# Mutations in a nanobody against a trypanosomatid NTF2-related export protein

## Target, site and starting design

The target is an NTF2-related export protein from Trypanosomatidae, possibly one domain of a longer chain. Proteins of this family are best known as small partners of messenger RNA export factors. The binder is a nanobody. Structures and outcomes alike are computed: binding is judged in silico from how a model rates each interface, and nothing here is measured.

Target sequence: MSEYADCTEVAKKALEFRQQFYQLLDNPERRGDIVALYAPNTPLLCEWNGHALPDTASIAAYLGGLPRTNHKVDCVDAQPLPGNERADSFLMTVHGVVTYDDEHKREFFQRFVIRKVEERYYIMNDYYRWLSEKE

Starting nanobody: QVQLAESGGGLVQPGGSLRLSCSASGGSFDFNYMGWYRQAPGKQRELVASILQGLNTITNYADSVKGRFTISRDNVEKRVYLEMNNLKPEDTAVYYCNAERGSDNYWGQGTQVTVSS

The two are predicted to dock like this:
């Protein structure tokens, strides 16, 4: 019962998280700060375009090597995960278009599993992939 | 126009404490990033601490200041603070307040911090 009452709250958190995530990712000078959104000191279930990123060090290395990006988000969906929490854990999916160096466009899909630990929301799972085959 | 002003710098003995304050005026206080940078004589300007707003408040610190410095932000008073404890001579520098909003980047004039015995 409480899980369904939390759907509006999860949607608001997902939109706030989406804004913060892509603002950091799309700004090369601030991109390194994105690592703080990932759960520290624990194995992560993260994969970007087939690259396994099992910890924050591997995430920092992979993302730091990307060219400049611009993510235009078309859709965000979010659902609370089952449990006893008040929208403190949620699944979030993102679909849109990423442009690399203002030239190369790809459709992308990204899925997050986010969990609140104490007063912070951490990415526990991050799956990112291109959907289009060719530009 | 947004203007940033630092205060709280000065001369302090090693082991001492200072609290820097940065006030913002001339606009809204809707920065997604605020930070403290420092520049010592003969060195490049370096990040000391930063605070990012969002679903999570993210703070970052240079390794040399972790555990000694704390950044915080007061959106009601339109200020960002740097609490500096256990100061060392190598912390001597001009400290600059920085804020970002979208593509706009704002800097203060800087405040001198000198740690000497």
């Amino acid at each position: 019962m409480s899980e369904y009452a939390d759907c509006t709250e999860v949607a608001k958190k997902a939109l706030e998280f989406r804004q913060q995530f892509y603002q950091l990712l799309d700004n090369p000078e601030r991109r390194g700060d994105i690592v703080a959104l990932y759960a520290p000191n624990t194995p992560l279930l993260c994969e970007w375009n087939g690259h396994a990123l099992p910890d924050t060090a591997s995430i920092a290395a992979y993302l730091g090597g990307l060219p400049r990006t611009n993510h235009k988000v078309d859709c965000v969906d979010a659902q609370p995960l089952p449990g006893n929490e008040r929208a403190d854990s949620f699944l979030m999916t993102v679909h849109g278009v990423v442009t690399y160096d203002d030239e190369h466009k790809r459709e992308f899909f990204q899925r997050f599993v986010i969990r609140k630990v104490e007063e912070r929301y951490y990415i526990m799972n991050d799956y990112y992939r291109w959907l289009s085959e060719k530009e | 126009q947004v203007q940033l002003a630092e205060s709280g710098g000065g001369l302090v003995q090693p082991g001492g404490s200072l609290r820097l304050s940065c006030s913002a005026s001339g606009g809204s206080f809707d920065f997604n990033y605020m930070g403290w940078y420092r520049q010592a004589p003969g060195k490049q300007r370096e990040l000391v601490a930063s605070i990012l707003q969002g679903l999570n408040t993210i703070t970052n610190y240079a390794d040399s200041v972790k555990g000694r410095f704390t950044i915080s932000r007061d959106n009601v008073e339109k200020r960002v603070y740097l609490e500096m404890n256990n100061l060392k001579p190598e912390d001597t520098a001009v400290y600059y307040c920085n804020a970002e909003r979208g593509s706009d980047n704002y800097w203060g004039q800087g405040t001198q911090v000198t740690v000497s015995s």

Both chains are numbered sequentially, without an antibody numbering scheme.

The site on the target is mostly helical. Lys13, Glu16, Phe17, Gln19, Gln20, Gln23, Leu24, Arg30, Asp33, Ala36 and Leu37 lie in helices, Asn27 in a loop, and Arg120 and Tyr121 on strands. It therefore mixes greasy patches with glutamines and charges of both signs.

In the starting design, CDR2 does most of the work. Leu52 covers the target's Leu24 and Asp33, while Leu55 sits against Lys13, Glu16, Phe17 and Tyr121. Asn56 bonds to Gln20 and Tyr121, and Ile58 rests on Ala36 and Leu37. Tyr33 in CDR1 lies over Arg30, and Glu100 in CDR3 forms a salt bridge with the same arginine.

## p.Glu100Arg

This variant reverses the charge at CDR3 position 100, and its predicted affinity is far lower. The original Glu100 pairs with the target's Arg30, although it also sits near the like-charged Glu29. With arginine there, the model no longer places the binder reliably, so no new contacts can be read. A likely reason is that a positive side chain gives up the attraction to Arg30 and repels it instead. The starting design remains the best design so far.

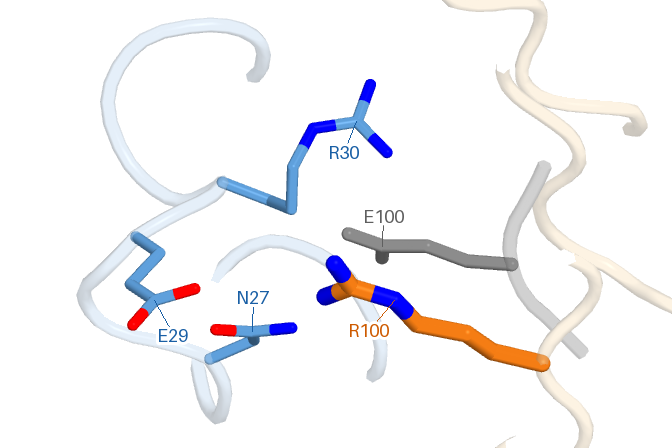
Close-up of p.Glu100Arg with the target's Asn27, Glu29 and Arg30; the old side chain is gray, the new one orange and the target's residues blue. These views use one predicted model apiece and draw its polar contacts as dashes; only those that persist from model to model count as bonds in the text.

## p.Gly54Val and p.Ile58Tyr

Two CDR2 mutations are made together here, and the variant is expected to be a much weaker binder. Gly54 makes only marginal contact with the target's Gln20, whereas Ile58 covers Ala36 and Leu37. The variant has no trustworthy modelled placement. Both new side chains are larger than the ones they replace, so crowding is a plausible cause, but the pair cannot be separated. Neither mutation is kept.

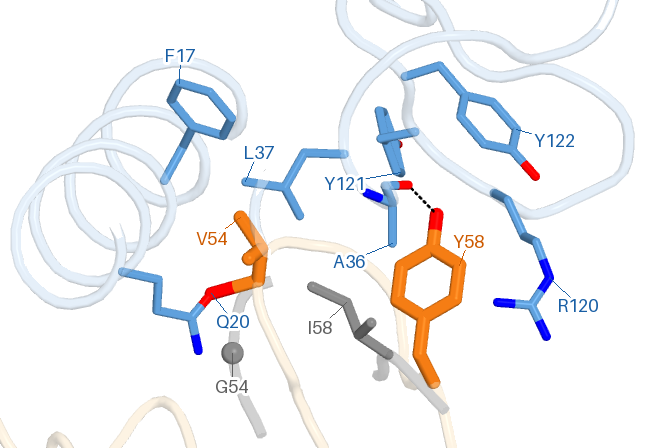
Close-up of p.Gly54Val and p.Ile58Tyr, with target residues including Gln20, Ala36, Leu37 and Tyr121.

## p.Leu52Asn

This CDR2 variant replaces a greasy side chain with a smaller, polar one, and predicted affinity is higher. Leu52 lies against the target's Leu24 and Asp33; Asn52 gives up both and only grazes Gln20. The gain appears in its neighbors. The binder's Tyr33 now covers Leu24 as well as Arg30 and hydrogen-bonds to Asp33, while Ile58 also reaches Asp33. The smaller asparagine may leave room for Tyr33 to use this patch. The mutation is carried forward, and this variant becomes the best design so far.

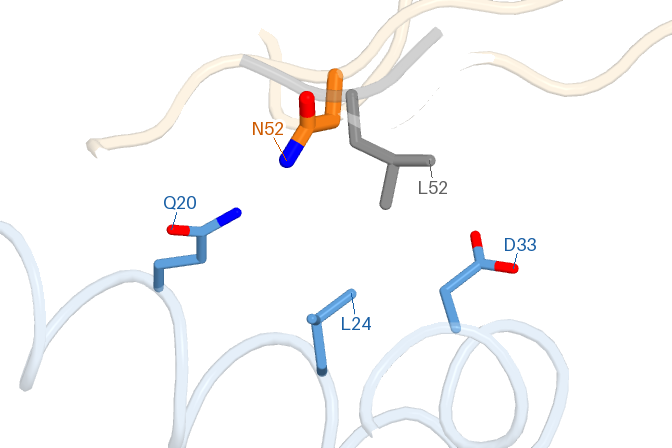
Close-up of p.Leu52Asn with the target's Gln20, Leu24 and Asp33.

## p.Tyr33Asn and p.Gly54Leu

This variant changes CDR1 and CDR2 at once, and it is expected to bind far more weakly. Asn33 keeps a hydrogen bond to the target's Arg30 but loses Tyr33's cover of Leu24 and its bond to Asp33. Leu54 gains contact with Gln19 and Gln20, and Asn52 gains hydrogen bonds to Gln20 and Gln23. Meanwhile, Asn32 loses its bond to Gln23 and the backbone of Leu55 loses its bond to Gln20. The loss of the large aromatic ring may outweigh the new contacts, though the glycine change could share the blame. Both mutations are dropped.

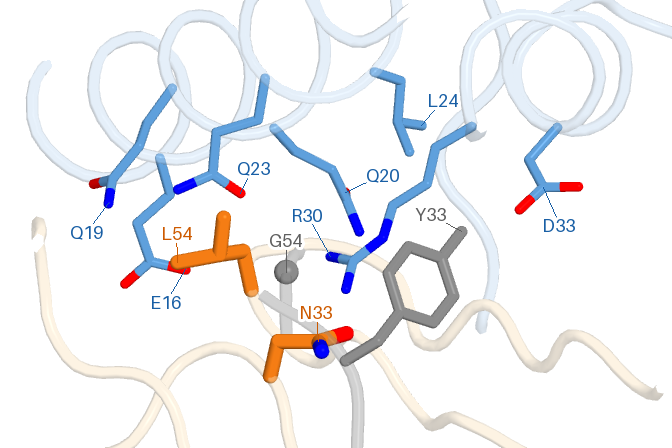
Close-up of p.Tyr33Asn and p.Gly54Leu, with target residues including Gln19, Gln20, Leu24, Arg30 and Asp33.

## p.Ser50Thr

This mutation adds one methyl group at the start of CDR2, and predicted affinity is essentially unchanged. Ser50 only skims the target's Arg30, and Thr50 does the same. Since the two side chains are both small and carry a hydroxyl, a flat result is unsurprising. The best design so far keeps Ser50.

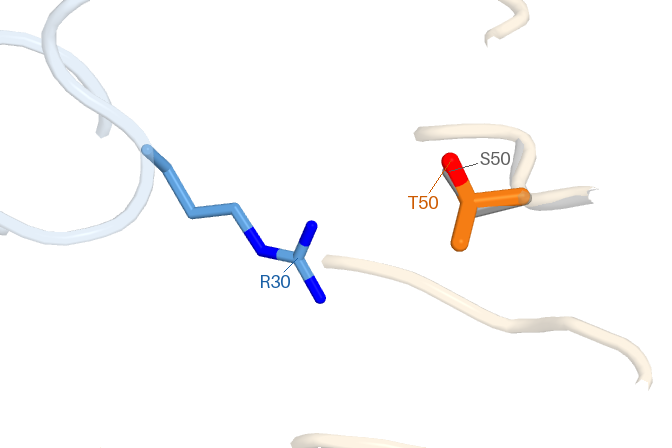
Close-up of p.Ser50Thr with the target's Arg30.

## p.Tyr33Glu and p.Ser50Asp

This variant introduces two acidic side chains, and it is expected to bind about as well as the best design so far. Glu33 gives up Tyr33's contact with the target's Leu24 and its hydrogen bond to Asp33, but forms a salt bridge with Arg30. Asp50 forms another. Both acids also sit close to the like-charged Asp33. Attraction to Arg30 may roughly offset that repulsion and the lost tyrosine contacts. Only the pair is tested, so neither mutation can be called neutral alone, and neither is carried forward.

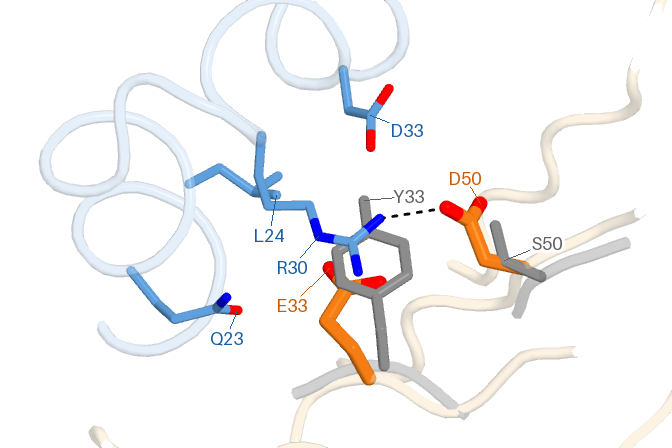
Close-up of p.Tyr33Glu and p.Ser50Asp with the target's Gln23, Leu24, Arg30 and Asp33.

## p.Ser50Arg and p.Thr57Glu

Here CDR2 gains a positive and a negative side chain together, and the variant is expected to be a stronger binder. Arg50 lies against the target's Arg30 despite the matching charge, where Ser50 hardly reached it. Position 57 keeps its backbone hydrogen bond to Arg120. Elsewhere, Asn52 gains a hydrogen bond to Gln20 and Ile58 adds contact with Leu37. These contacts do not clearly explain the gain, nor show which mutation supplies it. Both are carried forward, alongside Asn52, in the new best design so far.

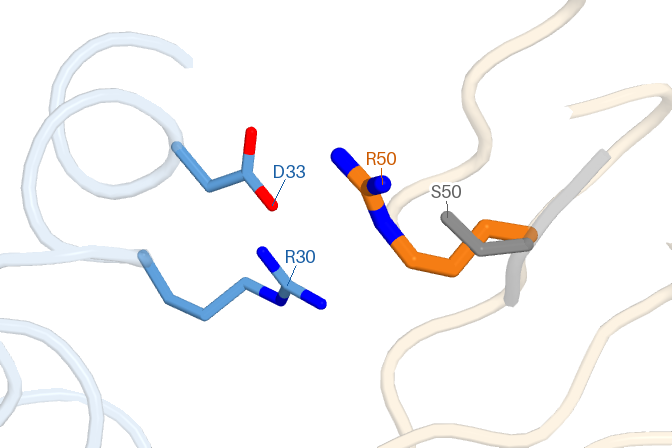
Close-up of p.Ser50Arg with the target's Arg30 and Asp33.

## p.Glu100Gln and p.Gly102Ser

This CDR3 variant has lower predicted affinity. Gln100 is close to glutamate in size but uncharged, and it merely grazes the target's Arg30 where Glu100 makes a salt bridge. Position 102 has no steady target contact before or after the change. Tyr33 also loses its contact with Leu24. Losing the negative charge opposite Arg30 is the likeliest reason, although the serine was not tested separately. The best design so far keeps Glu100 and Gly102.

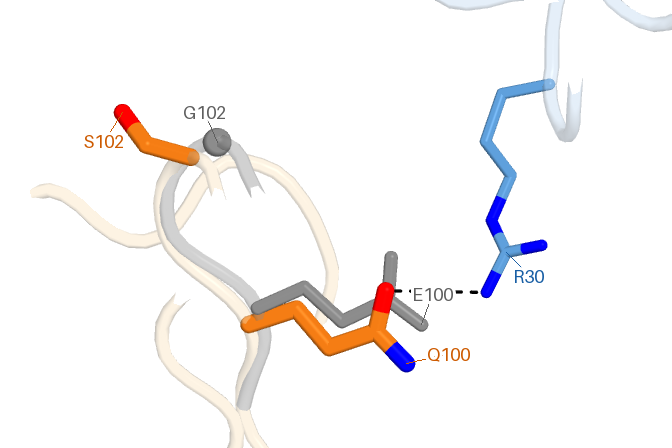
Close-up of p.Glu100Gln and p.Gly102Ser with the target's Arg30.

## p.Tyr33Phe

This mutation removes only the hydroxyl from the CDR1 tyrosine, and predicted affinity falls sharply. Tyr33 covers the target's Leu24 and Arg30 and hydrogen-bonds to Asp33. Phenylalanine keeps the ring but cannot make that bond, which may be why it fails. The variant's modelled placement is unreliable, however, so its actual contacts are unknown. Tyr33 stays.

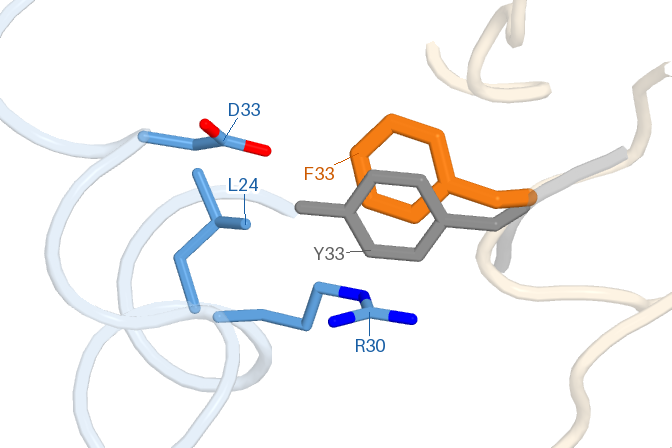
Close-up of p.Tyr33Phe, laid onto the earlier design's pose, with the target's Leu24, Arg30 and Asp33.

## p.Asn32Ser and p.Leu55Met

One CDR1 and one CDR2 mutation are combined here, and predicted affinity is higher. Ser32 loses Asn32's hydrogen bond to the target's Gln23 and now just grazes it. Met55 still covers Lys13, Glu16, Phe17 and Tyr121, though without the backbone bond to Gln20 seen at Leu55. Asn56 gains a side-chain hydrogen bond to Gln20, while Ile58 loses contact with Leu37. Methionine is greasy like leucine but more flexible, which may suit this pocket; the serine's share is unknown. Both mutations are carried forward, joining Arg50, Asn52 and Glu57 in the best design so far.

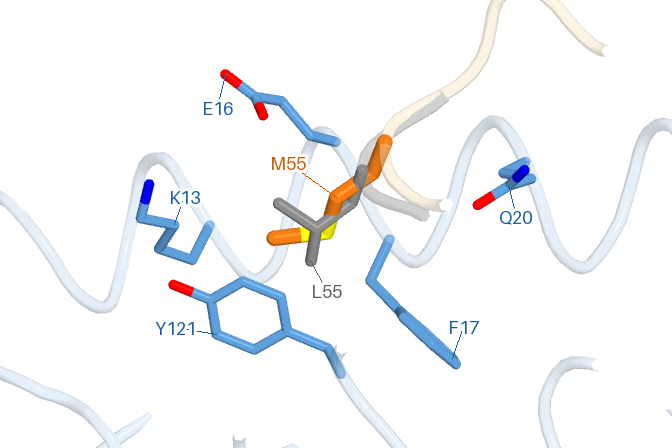
Close-up of p.Leu55Met with the target's Lys13, Glu16, Phe17, Gln20 and Tyr121.

## p.Tyr33Gln

This variant puts a polar, non-aromatic side chain at position 33, and it is expected to be a far weaker binder. Gln33 only brushes the target's Gln23, Leu24, Arg30 and Asp33, replacing Tyr33's firm contacts and its hydrogen bond. Arg50 gains a salt bridge with Asp33, but Asn56 loses its side-chain bond to Gln20. The missing aromatic surface probably matters more than the new charge pair. The mutation is not kept.

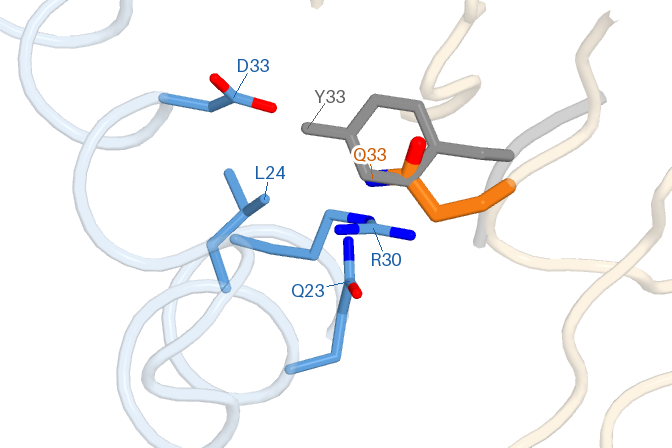
Close-up of p.Tyr33Gln with the target's Gln23, Leu24, Arg30 and Asp33.

## p.Glu100Tyr

An aromatic residue replaces the CDR3 acid in this variant, and predicted affinity is much lower. Tyr100 hydrogen-bonds to the target's Asn27 but no longer has Glu100's salt bridge with Arg30. Arg50 pairs with Asp33 instead, and Asn56 loses its side-chain bond to Gln20. A neutral ring probably cannot make up for the lost negative charge beside Arg30. Glu100 remains in the best design so far.

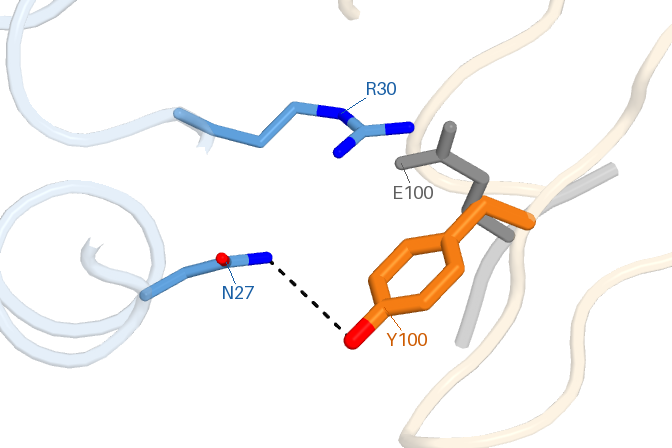
Close-up of p.Glu100Tyr with the target's Asn27 and Arg30.

## p.Tyr33Arg and p.Arg50Ser

This variant places arginine at position 33 and returns position 50 to serine; it is expected to bind far more weakly. Arg33 still lies against the target's Arg30, but with a like charge, and it loses Leu24 and the bond to Asp33. Ser50 has no steady target contact. Asn52 swaps its bond to Gln20 for one to Asp33, and Asn56 loses its side-chain bond to Gln20. Repulsion between the two arginines may contribute, but the effects of the two mutations remain mixed. Both are dropped.

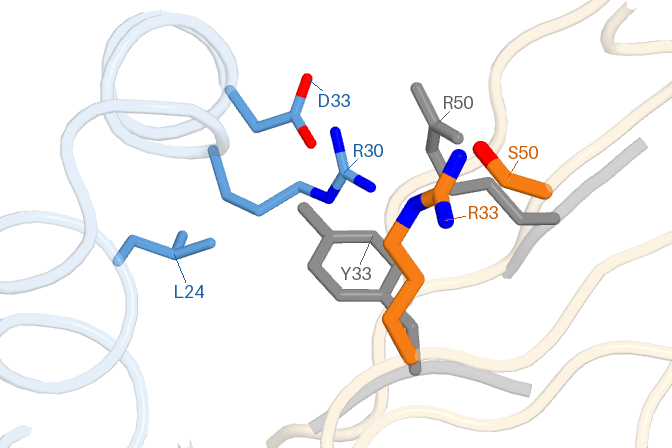
Close-up of p.Tyr33Arg and p.Arg50Ser with the target's Leu24, Arg30 and Asp33.

## p.Tyr33Arg and p.Ile58Val

Arginine at position 33 is now paired with a slightly smaller CDR2 side chain, and predicted affinity drops steeply. Tyr33 and Ile58 both meet the target's Asp33 in the best design so far, and Ile58 also covers Ala36. The variant has no dependable modelled placement, so its contacts offer no explanation. Arginine near Arg30 is again a plausible problem, while valine's effect cannot be isolated. Neither mutation is retained.

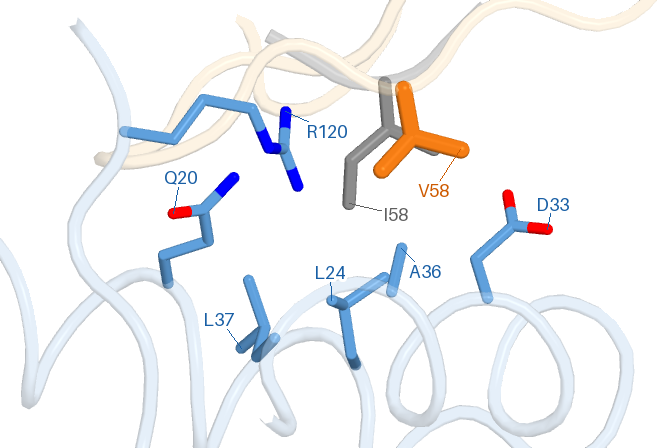
Close-up of p.Ile58Val, laid onto the earlier design's pose, with target residues including Asp33, Ala36 and Leu37.

## p.Met55Asn

This mutation puts a short, polar side chain at CDR2 position 55, and the variant is expected to be a much weaker binder. Met55 lies against the target's Lys13, Glu16, Phe17 and Tyr121. With Asn55 the model finds no reliable placement. Asparagine probably offers too little greasy surface for Phe17 and Tyr121. Met55 is kept.

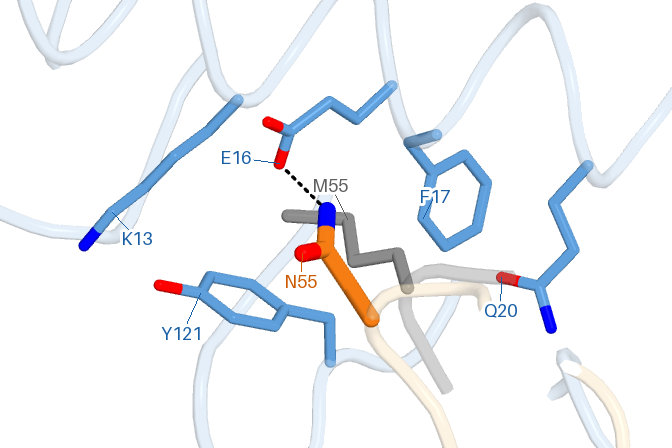
Close-up of p.Met55Asn with the target's Lys13, Glu16, Phe17, Gln20 and Tyr121.

## p.Tyr33Phe, second test

The same hydroxyl is removed again, now in the background containing Ser32 and Met55, and predicted affinity is again far lower. This time the contacts can be read. Phe33 still covers the target's Leu24 and Arg30 but lacks the hydrogen bond to Asp33. Asn52 and Asn56 also lose their side-chain bonds to Gln20. The ring alone therefore seems insufficient, and the polar hydroxyl appears to matter. Tyr33 remains in place.

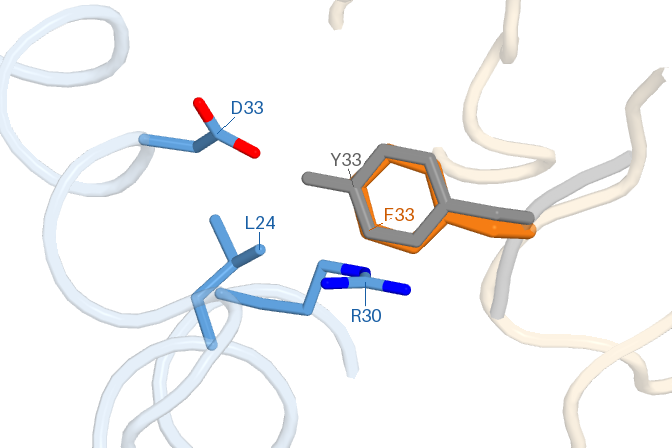
Close-up of p.Tyr33Phe in the later background, with the target's Leu24, Arg30 and Asp33.

## p.Ser32Thr and p.Ile58Phe

This variant enlarges one side chain in CDR1 and another in CDR2, and it is expected to be a far weaker binder. Thr32 makes only glancing contact with the target's Gln23 and Leu24. Phe58 still rests on Asp33 and Ala36, as Ile58 does, but Asn56 loses its side-chain bond to Gln20. The bulkier ring may disturb its surroundings, though the contacts explain little of so large a drop and the two mutations are not separated. Neither is carried forward.

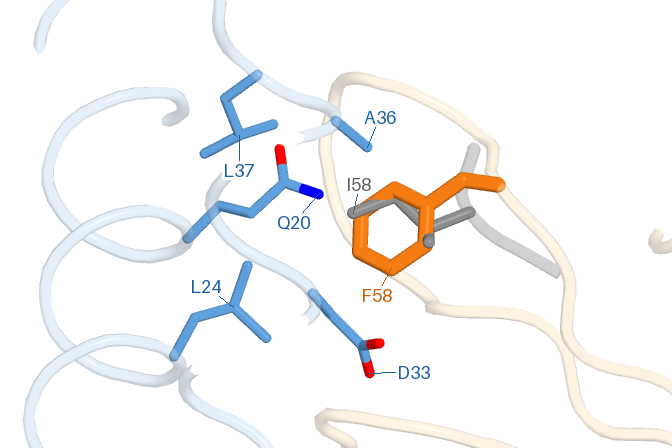
Close-up of p.Ile58Phe with the target's Gln20, Leu24, Asp33, Ala36 and Leu37.

## Final design

The best design overall is the variant that introduced Ser32 and Met55. It differs from the start by p.Asn32Ser, p.Ser50Arg, p.Leu52Asn, p.Leu55Met and p.Thr57Glu, and its predicted affinity is far higher than that of the starting design.

Final nanobody: QVQLAESGGGLVQPGGSLRLSCSASGGSFDFSYMGWYRQAPGKQRELVARINQGMNEITNYADSVKGRFTISRDNVEKRVYLEMNNLKPEDTAVYYCNAERGSDNYWGQGTQVTVSS

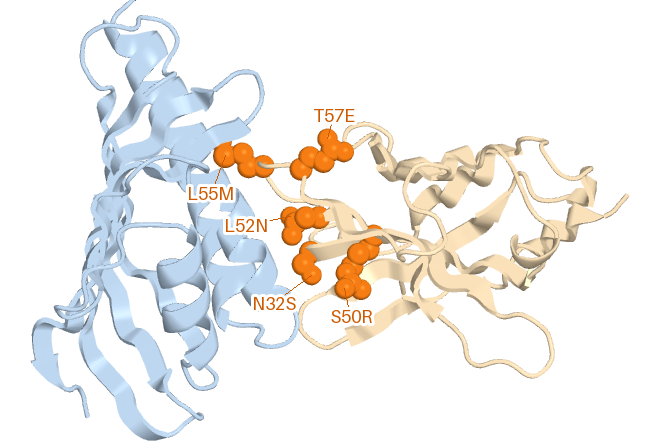
The whole final complex, with the target in pale blue, the binder in pale orange and the side chains that differ from the start as orange spheres.

## What this target wants from a binder

The predictions favor tyrosine at binder position 33, where it combines a ring over the target's Leu24 and Arg30 with a hydrogen bond to Asp33. Phenylalanine and glutamine fail there by themselves, and asparagine and arginine fail in pairs. Glutamate holds level only alongside Asp50, so an acid facing Arg30 may be a partial substitute.

At position 100 they favor a negative charge for Arg30. Arginine and tyrosine are much worse, and glutamine is worse in a pair.

Position 55 needs a greasy, flexible side chain against Phe17 and Tyr121. Leucine and methionine both serve, with methionine's advantage unproven because it arrived with Ser32, while asparagine is strongly disfavored. Position 52 is different: small, polar asparagine beats leucine.

Isoleucine is the safest choice at position 58, and glycine at 54. Every replacement tried at either is much worse, but always in combination with another mutation. Asn56, never varied, links Gln20 and Tyr121 and looks worth preserving.

Arg50 and Glu57 are favored as a pair, without a clear reason or a known split of credit. Above all, the predictions advise against putting positive charge at positions 33 or 100, near Arg30, and against trading the greasy contact at position 55 for a polar one.